User: The target is UPF0223 protein lp_2149 from Lactiplantibacillus plantarum.

Target sequence: MKMPKHNDNYQYPLDETWTTAEIIKVTTFYQAIEAANEGTIATADLLAAYRDFKTVVPAKSEEKRLARDYEAASGYRIYQTMRAAQETNKQRFQYRD

Starting nanobody, numbered sequentially: QVQLQESGGGLVQPGGSLRLSCAASGFTFRNSLDSWVRQAPGEGREWVSTISWKDGETYYADSVEGRFTIARDNVKNTLYLLMDSLKSDDTAVYYCARLDLLGSGWAFIYWGQGTQVTVSS

Reply: All structures and outcomes here come from computation, not experiment.

User: Round 1 makes R30D and S32A in CDR1, where neither residue steadily touches the target. How does binding compare with the starting baseline?

Reply: It is predicted to be comparable. Both positions stay off the interface, which probably explains it. The baseline stands.

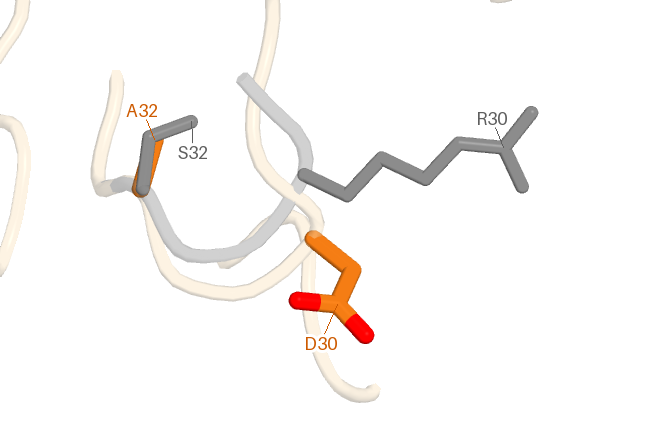
R30D and S32A, with old side chains gray and new ones orange; target residues, otherwise blue, are too distant to appear. These views use one predicted model apiece and draw its polar contacts as dashes; some don't hold up in repeat predictions, and the text doesn't count them.

User: Round 2 pairs R30D with F108T in CDR3, where F108 rests against target N9, Y10 and Q11. Should I expect binding to stay intact?

Reply: Yes, predicted binding holds, and the baseline stays. D30 makes no contact and T108 only grazes target Y10 and Q11, so the ring seems dispensable.

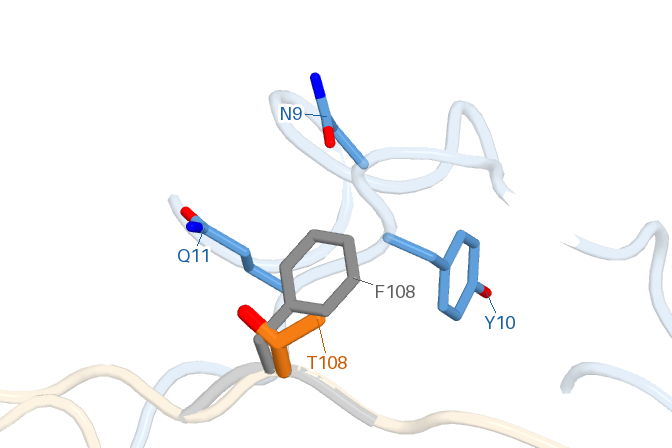
F108T beside target N9, Y10 and Q11.

User: Round 3 combines F108T with I109L. I109 packs against target Y10 and Y12 and shares a backbone hydrogen bond with Y10. Does binding strengthen?

Reply: No, predicted binding matches the baseline, which stays. T108 hydrogen-bonds to target Q11, while L109 keeps the backbone bond and Y12 packing, apparently an even trade.

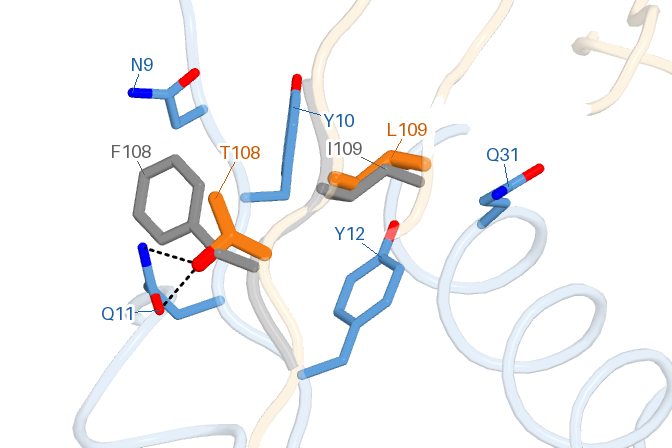
F108T and I109L with target N9 to Y12 and Q31.

User: Suppose round 4 swaps in T50E and Y59M in CDR2. Both original residues touch target I24, and Y59 also meets T20. Is that an upgrade?

Reply: No, a large predicted downgrade. E50 hydrogen-bonds to target T20, but M59 loses contact, the pose shifts and binder L33 leaves target T20 and I23. This helix probably prefers uncharged packing, though either mutation could be responsible.

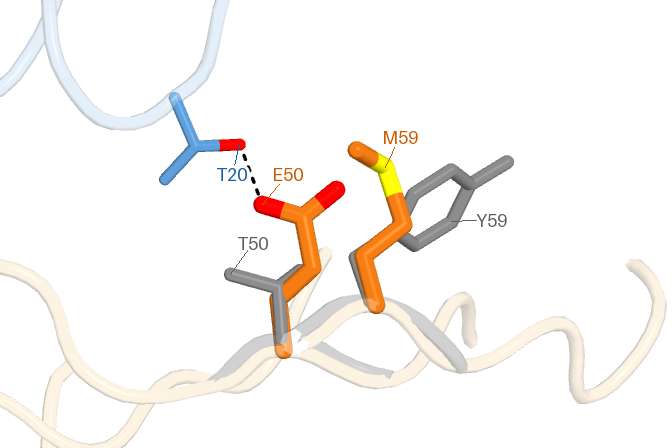
T50E and Y59M near target T20, with the old binder laid onto the new pose.

User: Round 5 combines L101I, F108T and I109L. In CDR3, L101 only brushes target L14. How does this compare with the baseline?

Reply: It is predicted to bind better and becomes the baseline. I101 packs against target L14, T108 bonds to Q11, and L109 meets Y12 and Q31. Only L101I separates this from round 3, suggesting that isoleucine's branching fits L14 better.

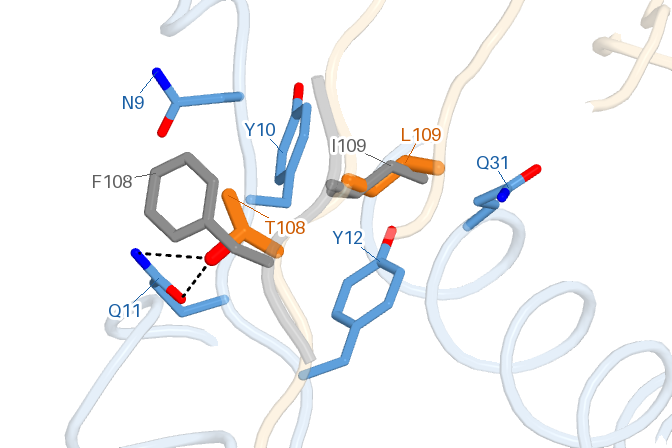
F108T and I109L amid target N9 to Y12 and Q31.

User: Round 6 tries L33F and L109F. CDR1's L33 lies against target T20 and I23, and L109 against Y12 and Q31. Should I expect a change?

Reply: Yes, for the worse in the predictions, so neither is kept. Both phenylalanines retain the same partners, so the contacts don't explain the decline.

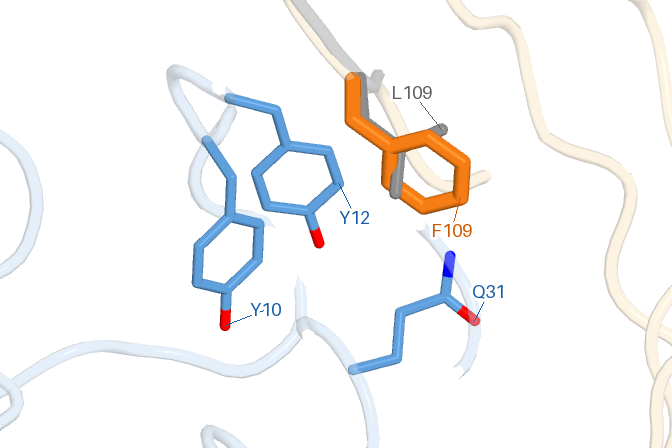
L109F with target Y10, Y12 and Q31.

User: Round 7 makes L102Y and S104N in CDR3. L102 has no stable contact, and S104 now skims target E16. Does stronger binding result?

Reply: Yes, modelled binding strengthens, and both join the baseline. Y102 grazes target Q11 and N104 grazes E16, contacts too faint to explain the gain or credit either mutation.

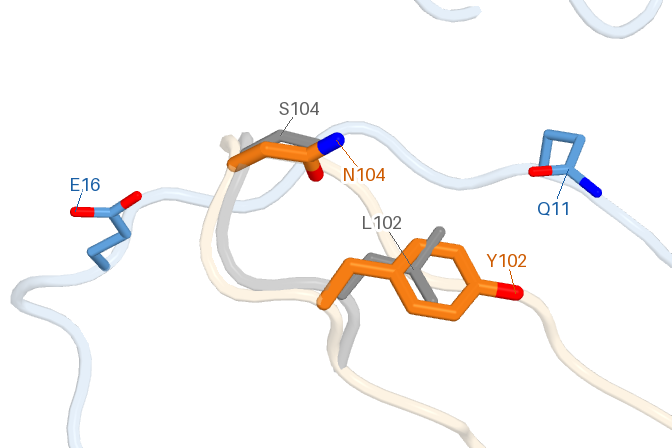
L102Y and S104N near target Q11 and E16.

User: Suppose round 8 introduces G103R and W106L in CDR3. G103 brushes target E16, while W106 spans Q11, Y12, P13, D69 and A73. Would that be an upgrade?

Reply: No, a steep computed downgrade. R103 hardly reaches target E16, L106 retains only Q11, and binder L109 loses its backbone bond. Leucine is probably too small to bridge strand and helix as tryptophan does, though G103R may contribute.

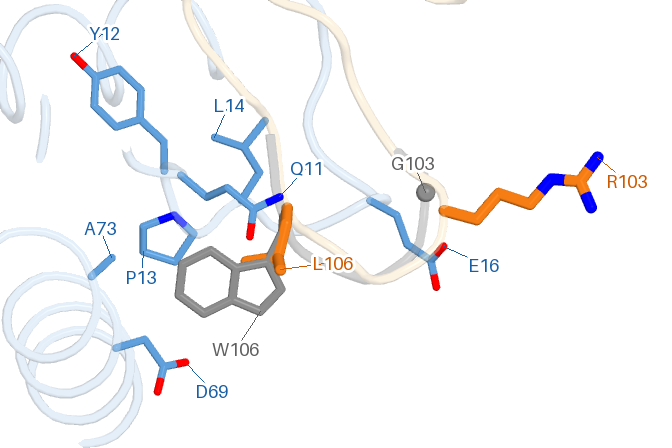
G103R and W106L with target Q11 to L14, E16, D69 and A73.

User: Round 9 tries N104S and A107L. N104 skims target E16; CDR3's A107 touches target L14 and pairs backbones with Y12. How does binding compare?

Reply: It is predicted to be far worse. S104 hydrogen-bonds to target E16 and L107 adds Y12 packing, but binder I101 loses target L14. The bulkier leucine may crowd out I101, although its effect isn't isolated.

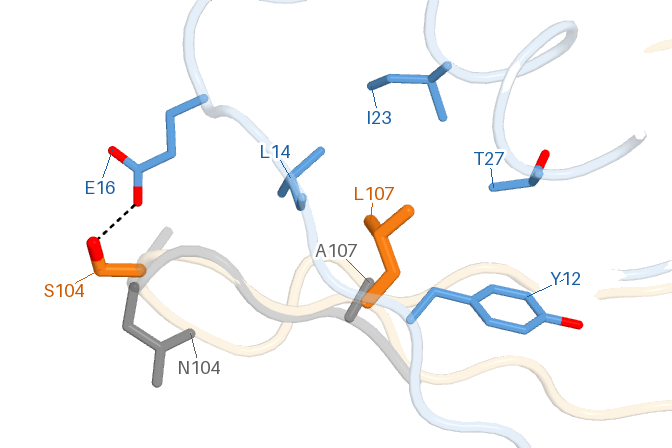
N104S and A107L with target Y12, L14, E16, I23 and T27.

User: Round 10 makes W106E and A107M, replacing two residues that lie along target Q11 to L14. Should binding stay intact?

Reply: No, it is expected to worsen greatly. No reliable pose emerges, so the new contacts are unknown. Lost aromatic packing, a negative charge near target D69 and crowding at binder position 107 are all plausible causes.

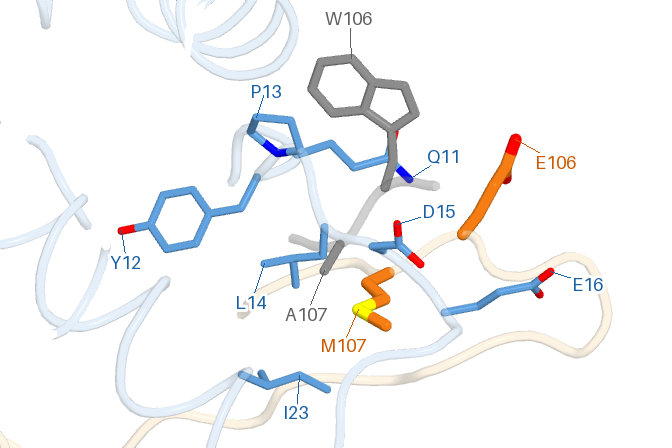
W106E and A107M with target Q11 to E16 and I23.

User: Round 11 brings G103D and A107E, where G103 borders target E16 and A107 sits against L14. Does binding strengthen?

Reply: No, predicted binding weakens sharply, and the binder cannot be placed with confidence. D103 might repel target E16, while E107 would bring bulk and charge to a hydrophobic spot.

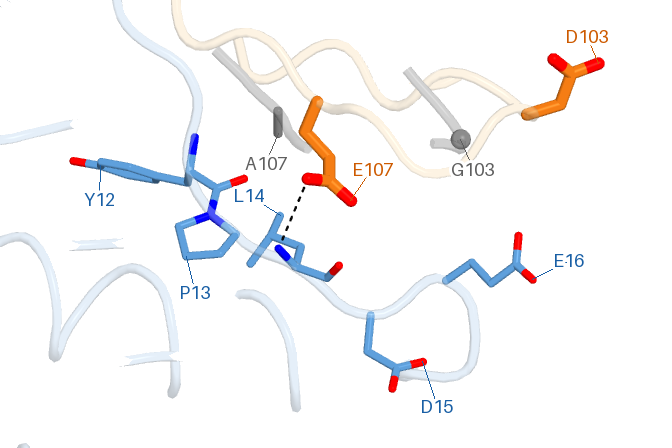
G103D and A107E with target Y12 to E16.

User: Suppose round 12 swaps in F29Q and S32A, at CDR1 positions without steady target contact. Is that an upgrade?

Reply: Yes, a slight predicted upgrade, and both enter the baseline. Neither new residue engages the target, so the contacts offer no explanation.

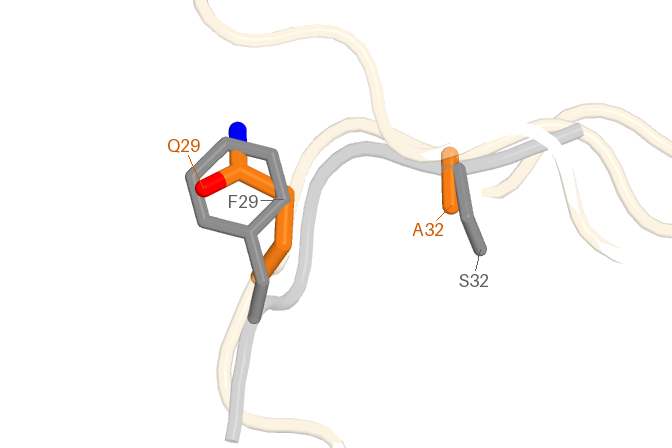
F29Q and S32A, with no target residue near enough to draw.

User: Round 13 combines D34E in CDR1 with Y102H and L109I. Of the old residues, only L109 has steady partners: target Y10, Y12 and Q31. How does binding compare?

Reply: It is modelled as comparable, so the baseline stays. E34 and H102 make no lasting contact, while I109 keeps the backbone bond and trades packing on target Q31 for Y10. Either aliphatic side chain seems to fit.

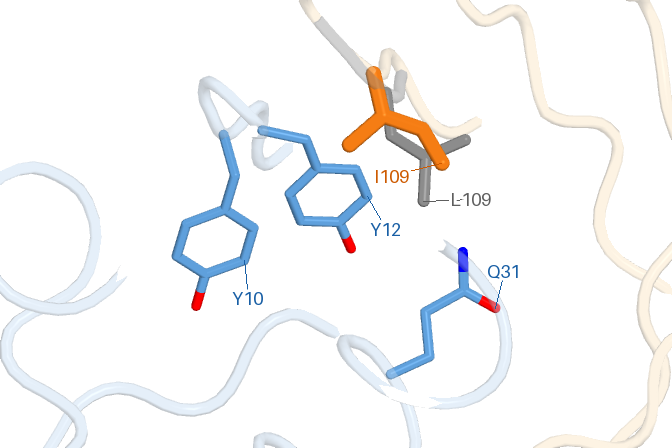
L109I beside target Y10, Y12 and Q31.

User: Round 14 makes L99S and I101L in CDR3. L99 lightly touches target Y12, L14, I23 and T27, and I101 presses against L14. Should I expect a change?

Reply: Yes, a large predicted change for the worse. S99 hydrogen-bonds to target Y12, but L101 only skims Y12, L14 and I23. A polar bond probably cannot replace hydrophobic cover here, and the helpful L101I is also undone.

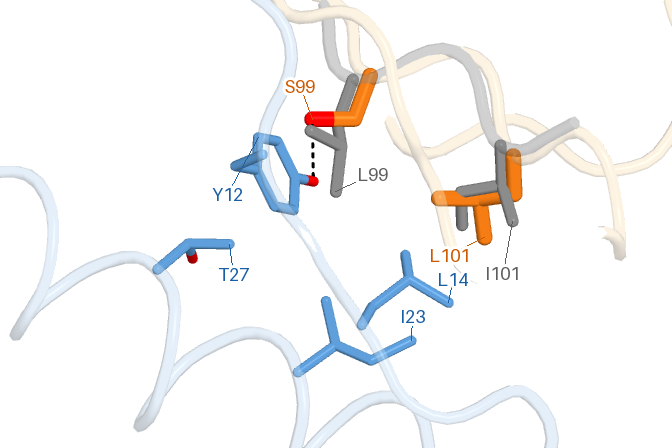
L99S and I101L with target Y12, L14, I23 and T27.

User: Round 15 tries A107V and L109W. A107 packs against target L14, and L109 against Y12 and Q31. Does that bring stronger binding?

Reply: No, computed binding weakens greatly. Both backbone bonds persist, V107 adds packing with target Y12, and W109 exchanges Q31 for T27. Binder W106, T108 and W111 each lose a contact, suggesting that extra bulk at either position unsettles the fit.

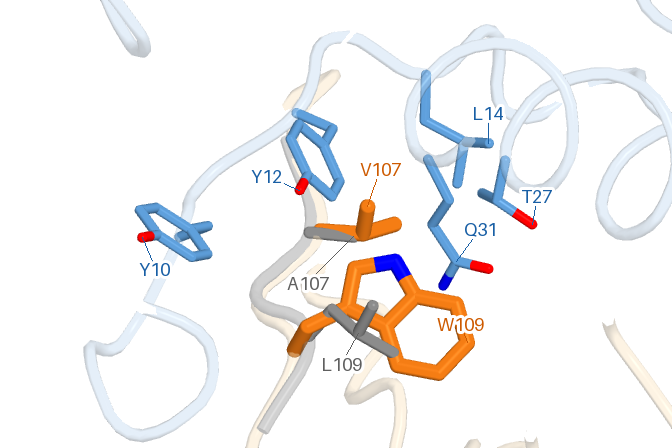
A107V and L109W with target Y10, Y12, L14, T27 and Q31.

User: Which design comes out best, and what does this target want?

Reply: The round 12 baseline, carrying F29Q, S32A, L101I, L102Y, S104N, F108T and I109L, is predicted to bind far better than the start, with a confidently modelled interface.

Final sequence: QVQLQESGGGLVQPGGSLRLSCAASGFTQRNALDSWVRQAPGEGREWVSTISWKDGETYYADSVEGRFTIARDNVKNTLYLLMDSLKSDDTAVYYCARLDIYGNGWATLYWGQGTQVTVSS

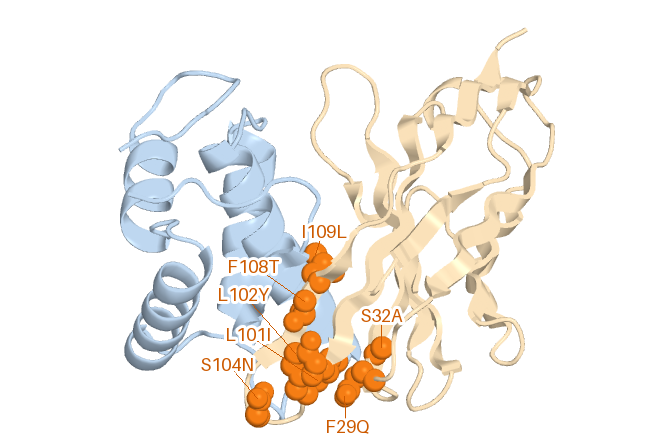
The final complex, with the target pale blue, the binder pale orange and side chains that differ from the start as orange spheres.

The predictions favor a CDR3 running along the target's strand, with binder G105, A107 and L109 forming backbone hydrogen bonds to target L14, Y12 and Y10, respectively. On the binder, they favor a broad tryptophan at 106, a small alanine at 107, leucine or isoleucine at 109, and isoleucine at 101, the best-isolated gain. Position 108 accepts threonine or phenylalanine. Binder L33, W47, T50 and Y59 cover the target helix at T20, I23 and I24, while binder Y110 and W111 add aromatic packing around target N9, Y10 and Q31.

The predictions argue against shrinking or charging 106, enlarging 107, placing aromatics at 33 and 109, making 99 small and polar, or disturbing the packing at 50 and 59. Those mutations come in pairs, so individual blame is uncertain, but a new hydrogen bond repeatedly fails to make up for lost packing.